Q: What are the two sequences?

A: The target is a PUA domain containing protein from Vulcanisaeta, possibly just one domain of it: MVKRYFLSNKDIKELSNAVGELGPVFRSAKKVEVYELNEITTVYLVDDKPLVAKLTVKVDSGQREYIIPLLTYFYLNPPYIPSYPTVTVDDGAVPHIVNGADVMRPGIKEISGNFGVGDVLLIKDLKGRYIAIGVSLMTADEMRSTSKGKVIKVIHHLGDKIWNLAQELLKAK

The starting design is a 66-residue minibinder: EEEEESEEDYEEYVREFRRLMREYQRAYRRAKASGDSEDSRAYANLGKRLYKLLDKLLDSLASSSY

Predicted structure:
């Protein structure tokens, strides 16, 4: 059952302290609505805009929660750009990634920033547009040294269910 | 008038993107199953079309949101 409710100011403050690089998104908010779509997906509407998601992702034999910016966030010209490492992929890789494929090393043209295993990465096309959010399978140094294979697990991409939901929520407002 | 046309174009791009994504997925499965070079070429061509459509969609989003 879908649940929707507004956070209290106390809850917003607690959330802002728990979400790392996304803290400023919530600290500047006048209102935050929680949209619990199902047991593994929650969308946060920050001042009526769907900007952040909490995702439960299967890893190994367990589950892990990731709190990430939605791709919609970057297309709404936000005043604050969170500081995530980034990976730039070539034109040939883009259709595969937006179809839900993980990122393979040969498709990567640039690796920016420092990160470890399990860190959230922003995935960009050659024009600098954000197409996906992923989780690194290796350290930045290992990724720069590797010439082939899967290197990033994609957890959110243009055209996925969450992206479609965010577009519907924007239309409703 | 330009705003109305822009909204219709965006919604059209979203619908076409979803349709082409389904075709792309089917072409992928066909190429994987057959191993045929013609199926692989068809899959690659759909990928190029998908990226061109995605390029238009993303440009439309960037124009609307600043």

Q: Where is the site?

A: It spans the target's helical residues around Tyr75, Pro95 and Trp163, and its loops around Lys127 and Leu158. All structures and outcomes here are model predictions, which real binding may not follow. Each round alters the template, the best design so far.

Q: The first substitutions are methionine 21 to arginine and tyrosine 24 to phenylalanine, in the binder's first helix. The start has no reliable pose, so their contacts are unknown. How does the variant fare?

A: Predicted binding improves, making this the template. Arg21 hydrogen-bonds to the backbone of the target's Val98 and Gly159, while Phe24 rests on its Pro95 and His96. A polar anchor beside a packed ring may settle the pose.

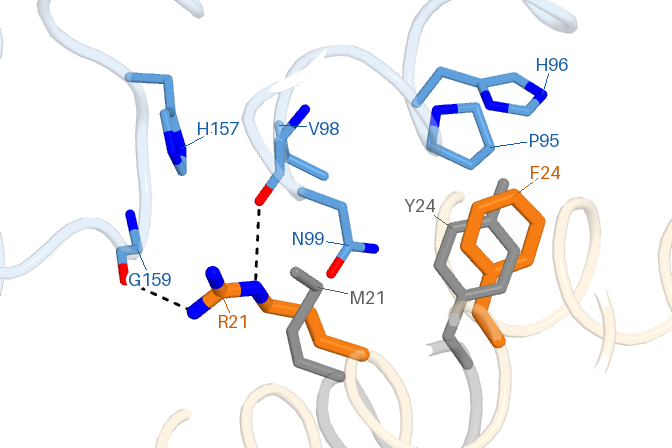
Methionine 21 to arginine and tyrosine 24 to phenylalanine near target Pro95, His96, Val98 and Gly159, with old side chains gray, new ones orange and target residues blue. Each close-up shows one of several predicted models, with close polar atoms joined by dashes; the text goes by what most predictions agree on, which may be fewer bonds.

Q: Next come phenylalanine 17 to tyrosine, tyrosine 51 to serine and tyrosine 66 to glutamate. Phe17 touches target Val98, and Tyr66 target Leu76. Tyr51, in the second helix, lies against target Asp91 and Val94 and hydrogen-bonds to Asp125. Does this compromise binding?

A: Yes, severely in the prediction, and no reliable pose emerges. Losing two rings may strip away too much packing, but the three effects cannot be separated.

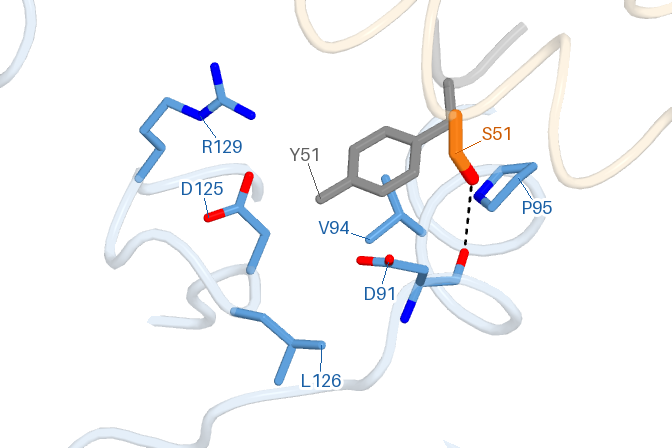
Tyrosine 51 to serine near target Asp91, Val94 and Asp125.

Q: Leucine 61 to phenylalanine changes a contact with target Tyr75 and Trp163, and tyrosine 66 to phenylalanine changes the tail's contact with target Leu76. Is affinity left intact?

A: Predicted affinity actually increases, and both are kept. Phe61 additionally reaches the target's Leu76, Gln167 and Leu170, and Phe66 moves to Leu170. This largely nonpolar patch seems to have room for a broad ring.

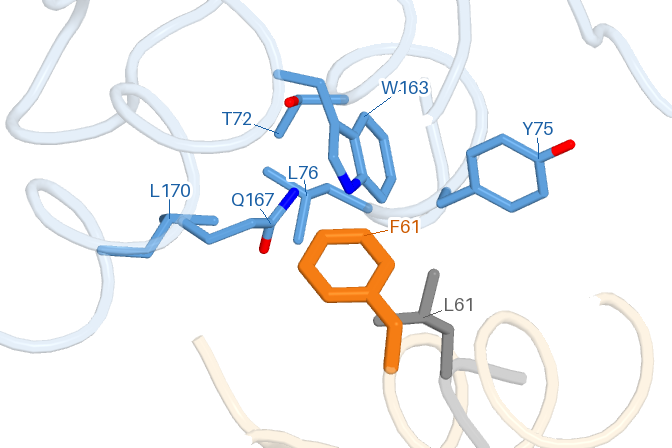
Leucine 61 to phenylalanine among target Tyr75, Leu76, Trp163, Gln167 and Leu170.

Q: Is binding preserved with tyrosine 51 to tryptophan and leucine 54 to methionine? Tyr51 holds target Asp125, and Leu54 touches target Leu158.

A: No, predicted binding is reduced. Met54 adds target Val94, while Trp51 trades target Asp125 for Lys127. Losing tyrosine's hydrogen bond is a plausible cause.

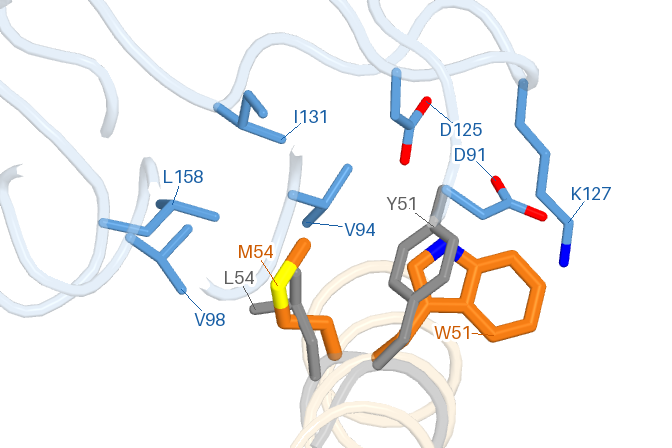
Tyrosine 51 to tryptophan and leucine 54 to methionine near target Val94, Asp125, Lys127 and Leu158.

Q: Do glutamate 7 to isoleucine and alanine 62 to glycine compromise binding? Neither original residue touches the target consistently.

A: No, predicted binding roughly matches the template, which stays. The replacements make no lasting contact either.

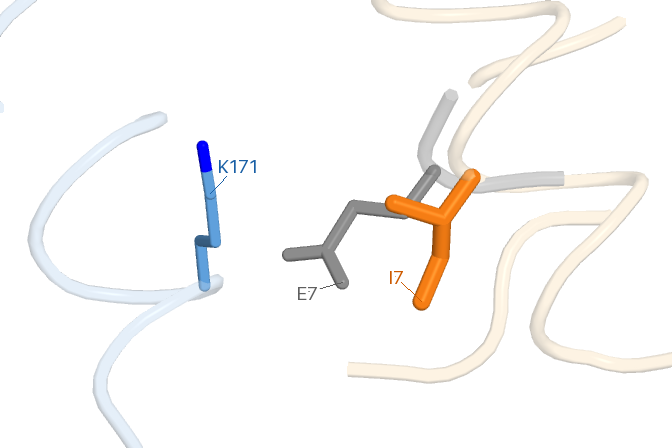
Glutamate 7 to isoleucine, shown with target Lys171.

Q: Glutamate 7 to isoleucine returns with phenylalanine 24 to tryptophan, changing the ring on target Pro95 and His96. Does affinity stay intact?

A: It is predicted to rise, and both enter the template. Trp24 extends to target Asn99. The binder's Gln25 now hydrogen-bonds to Asn99, and Arg21 bonds to its side chain instead of its backbone. Ile7 still has no steady contact, so the larger ring is the likelier contributor.

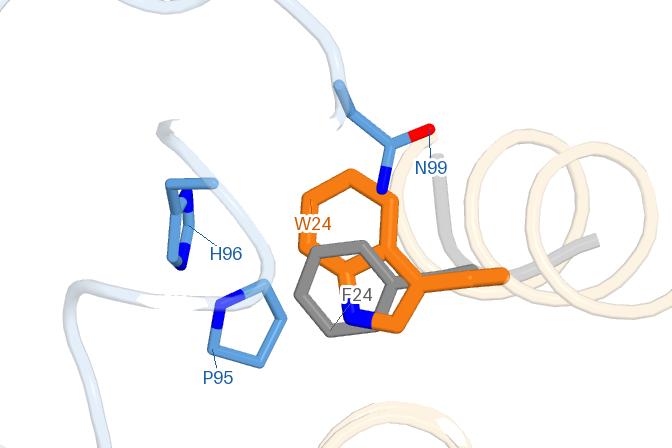
Phenylalanine 24 to tryptophan beside target Pro95, His96 and Asn99.

Q: Is binding preserved with tryptophan 24 to tyrosine, at that same spot, and tyrosine 43 to alanine, where the ring grazes target His96?

A: No, it is predicted to weaken. Tyr24 gains a hydrogen bond to target His96 but loses Asn99, and Ala43 falls out of contact. The new bond apparently cannot repay the combined loss of packing.

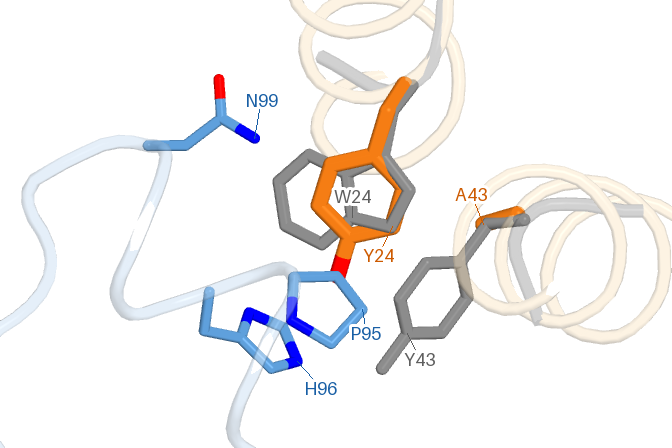
Tryptophan 24 to tyrosine and tyrosine 43 to alanine near target Pro95, His96 and Asn99.

Q: Leu58 sits against target Tyr75, Arg129 and Leu158, and Phe66 against target Leu170. Do leucine 58 to arginine and phenylalanine 66 to methionine compromise binding?

A: Yes, predicted binding falls sharply, with no dependable pose. Arg58 would put positive charge in a greasy spot beside the target's own arginine, and losing the tail's ring may also matter.

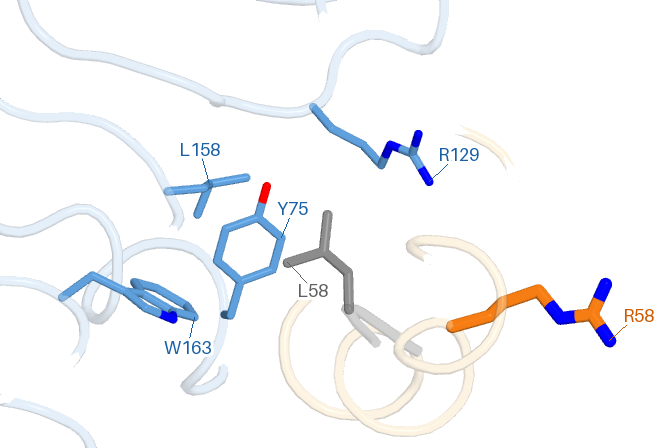
Leucine 58 to arginine, laid onto the template's pose, near target Tyr75, Arg129 and Leu158.

Q: What about tyrosine 51 to arginine and leucine 58 to valine, at the residues meeting target Asp125 and Leu158 respectively? Is affinity intact?

A: No, predicted affinity drops steeply. Arg51 loses target Asp125 despite their opposite charges, and the shorter Val58 no longer reaches target Leu158. The binder's Phe66 also moves from Leu170 to the target's Lys49 and Leu51. Fit seems to matter more here than matching charges.

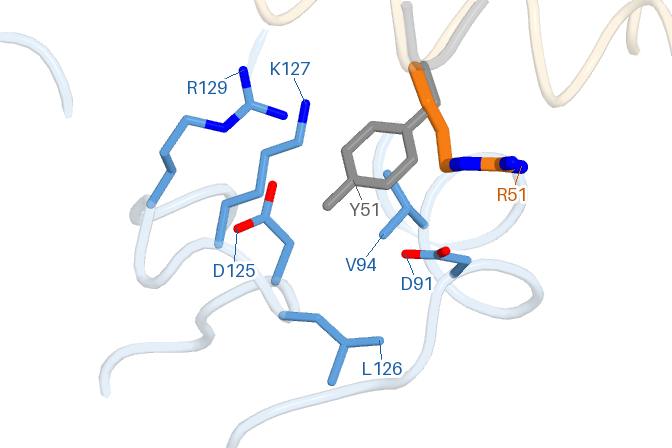
Tyrosine 51 to arginine near target Asp91, Val94 and Asp125.

Q: Phe17 touches target Val98, and Leu50 target Pro95. Is binding preserved with phenylalanine 17 to tyrosine and leucine 50 to methionine?

A: No, predicted binding is far weaker, without a trustworthy pose. Both Tyr17 variants behave this way, so a hydroxyl may be unwelcome against valine, though it never appears alone.

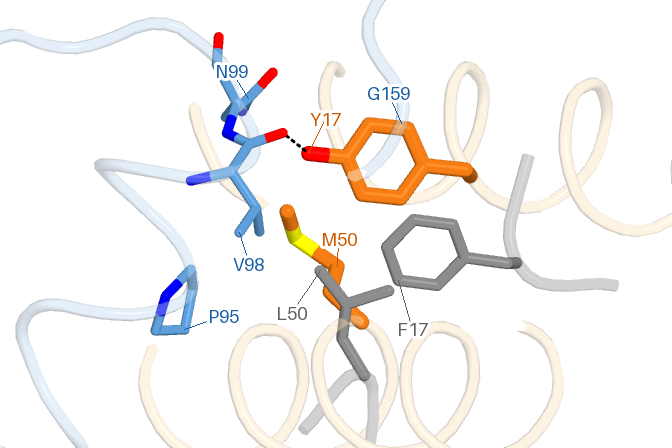
Leucine 50 to methionine and phenylalanine 17 to tyrosine near target Pro95 and Val98.

Q: Tyr10 packs against and hydrogen-bonds to target Gln167, and Leu58 lies by target Tyr75. Do tyrosine 10 to leucine and leucine 58 to phenylalanine compromise binding?

A: No, the prediction is about level, and the template stays. Leu10 loses its contact, while Phe58 keeps leucine's partners. The binder's Glu11 loses a salt bridge to target Lys171, but its Val14 and Phe17 gain packing, perhaps compensating.

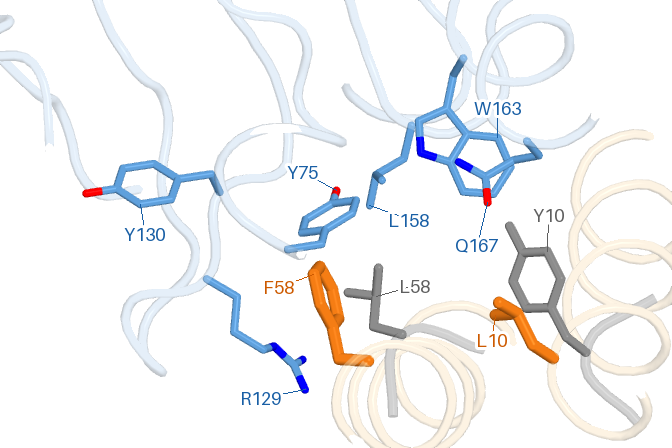
Leucine 58 to phenylalanine and tyrosine 10 to leucine near target Tyr75, Arg129, Leu158 and Gln167.

Q: Do phenylalanine 17 to isoleucine and phenylalanine 61 to isoleucine leave affinity intact? These rings cover target Val98 and the target's Tyr75 and Trp163 patch.

A: No, computed affinity plunges and the pose becomes uncertain. Isoleucine is hydrophobic too, but its branched shape probably cannot replace a flat ring at one or both positions.

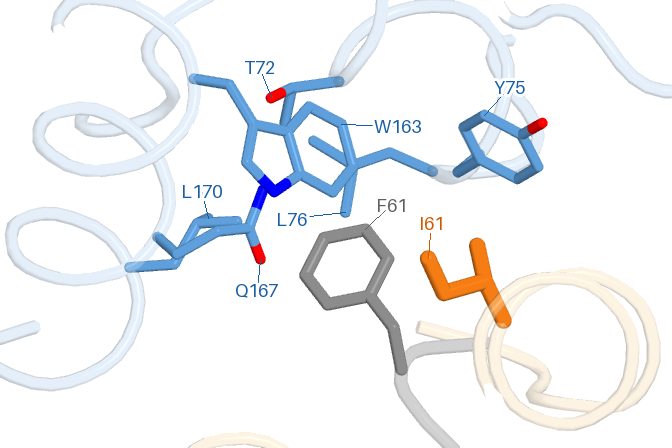
Phenylalanine 61 to isoleucine among target Tyr75, Leu76, Trp163 and Leu170.

Q: Is binding preserved with tryptophan 24 to phenylalanine and leucine 54 to methionine? Trp24 reaches target Asn99, and Leu54 target Leu158.

A: Yes, predicted binding is essentially preserved, and the template is unchanged. Phe24 loses Asn99, and the binder's Arg21 and Gln25 lose hydrogen bonds to it. Met54 adds target Val94 and Ile131, which may offset that.

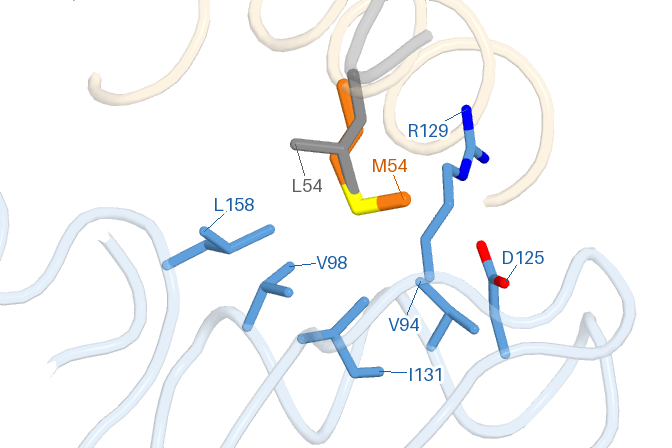
Leucine 54 to methionine near target Val94, Ile131 and Leu158.

Q: Now leucine 54 to methionine joins tyrosine 10 to phenylalanine and alanine 62 to glutamate. The old residues touch target Leu158, bond to Gln167 and brush Tyr75, respectively. Is binding compromised?

A: No, it is a predicted improvement, and all three are carried forward. Met54 again reaches the target's Val94 and Ile131, Phe10 rests on Gln167 without the hydrogen bond, and Glu62 lies against Tyr75. Phe17 also gains target Leu158 and Gly159. Fuller packing probably outweighs the lost polar contacts, including Glu11's salt bridge, though no substitution earns sole credit.

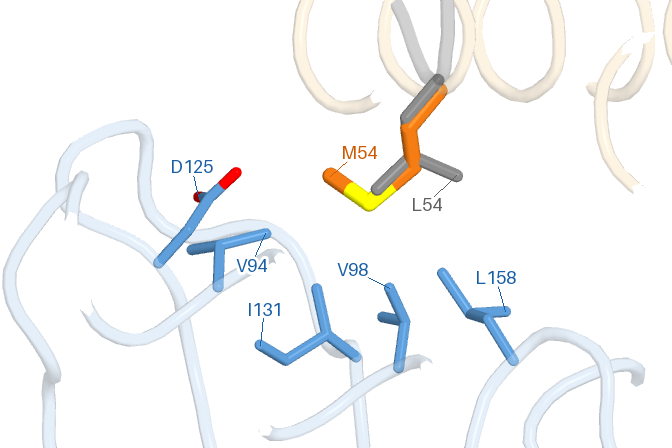
Leucine 54 to methionine among target Val94, Val98, Ile131 and Leu158.

Q: Tyr28 rests on target His96. Asp55 forms salt bridges with target Lys127 and Arg129, though near the like-charged Asp125. Do tyrosine 28 to asparagine and aspartate 55 to serine leave affinity intact?

A: No, predicted affinity falls a long way, and no convincing pose remains. Losing either the ring or the charge could explain it.

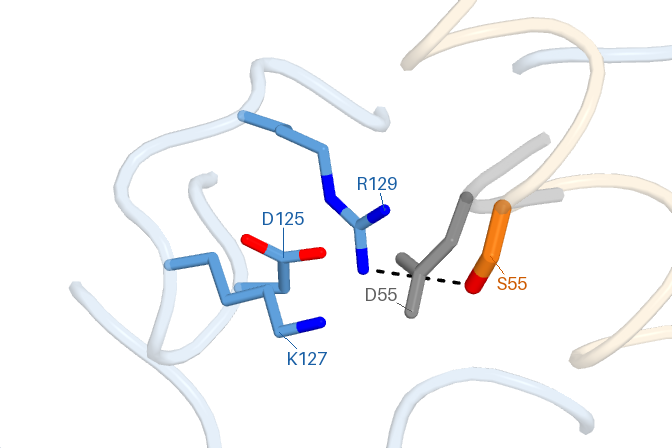
Aspartate 55 to serine near target Asp125, Lys127 and Arg129.

Q: Is binding preserved if aspartate 55 to serine comes instead with tyrosine 28 to phenylalanine, at the same two contacts?

A: No, it is again predicted to be greatly reduced. Phe28 still covers target His96, while Ser55 manages only a hydrogen bond to target Arg129. That points toward the missing salt bridges.

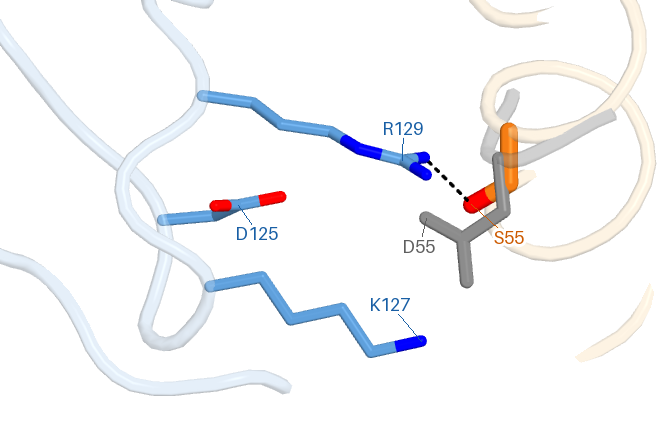
Aspartate 55 to serine beside target Asp125, Lys127 and Arg129.

Q: Leu50 touches target Pro95, and Phe66 target Leu76 and Leu170. Do leucine 50 to phenylalanine and phenylalanine 66 to leucine compromise binding?

A: Yes, heavily in the model, and the pose shifts. Phe50 moves to target Val98 and Leu158, Leu66 loses contact, and Trp24 leaves target His96 and Asn99. The bulkier Phe50 may displace the binder while the tail loses its grip.

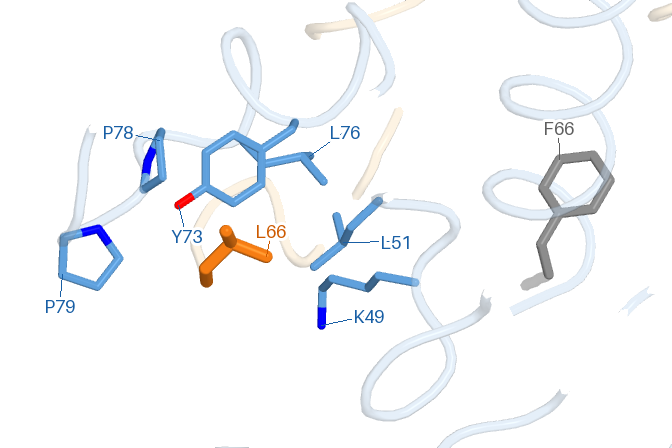
Phenylalanine 66 to leucine, with the old binder laid onto the new pose, near target Lys49, Leu51 and Leu76.

Q: Do tyrosine 43 to aspartate, aspartate 55 to threonine and leucine 57 to valine leave affinity intact? Tyr43 touches target His96, Asp55 bridges target Lys127 and Arg129, and Leu57 skims target Trp163.

A: No, expected affinity drops drastically, with no reliable pose. This fits a need for charge at 55, though the other substitutions may contribute.

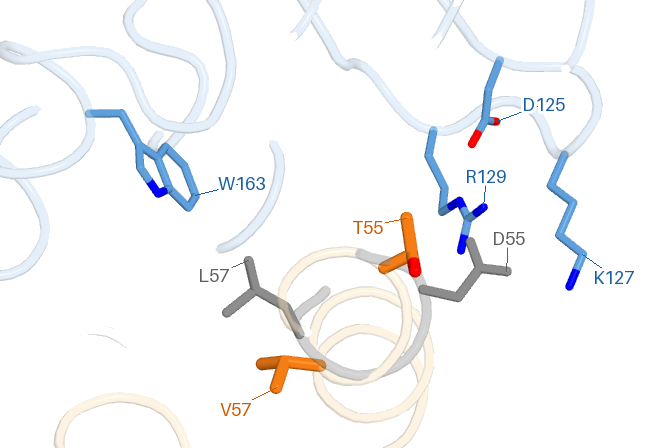
Aspartate 55 to threonine and leucine 57 to valine near target Lys127, Arg129 and Trp163.

Q: Which design is best overall?

A: The round 14 template, with a confidently modelled interface and far better predicted binding than the start: EEEEESIEDFEEYVREFRRLRREWQRAYRRAKASGDSEDSRAYANLGKRLYKLMDKLLDSFESSSF

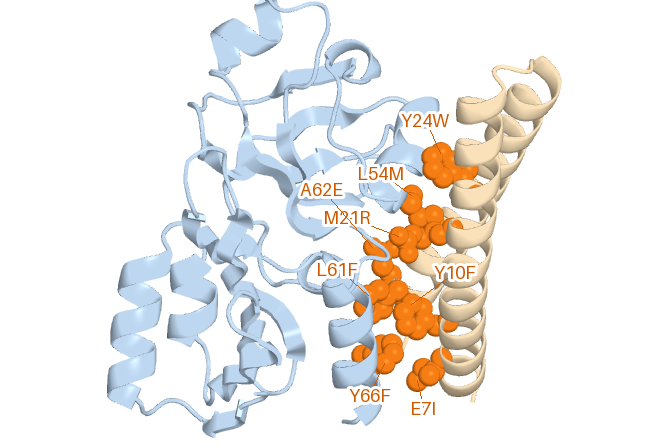
The final complex, with the target pale blue, the binder pale orange and side chains differing from the start as orange spheres.

Q: What does this target want from a binder?

A: The predictions favor broad hydrophobic packing with a few polar anchors. On the first helix, they favor Phe17 against target Val98, Arg21 bonding to the target backbone, and a large ring at 24 over target Pro95, His96 and Asn99. On the second, they favor Tyr51 bonding to target Asp125, Met54 reaching target Val94 and Ile131, leucine or phenylalanine at 58, and Asp55 facing target Lys127 and Arg129. Phe61 and the tail's Phe66 cover the patch around target Leu76 and Leu170.

They disfavor neutralizing Asp55, replacing Phe17, Leu50 or Tyr51, shrinking or charging position 58, and removing the rings at 61 and 66. Since the substitutions come in groups, these single-position preferences remain inferences.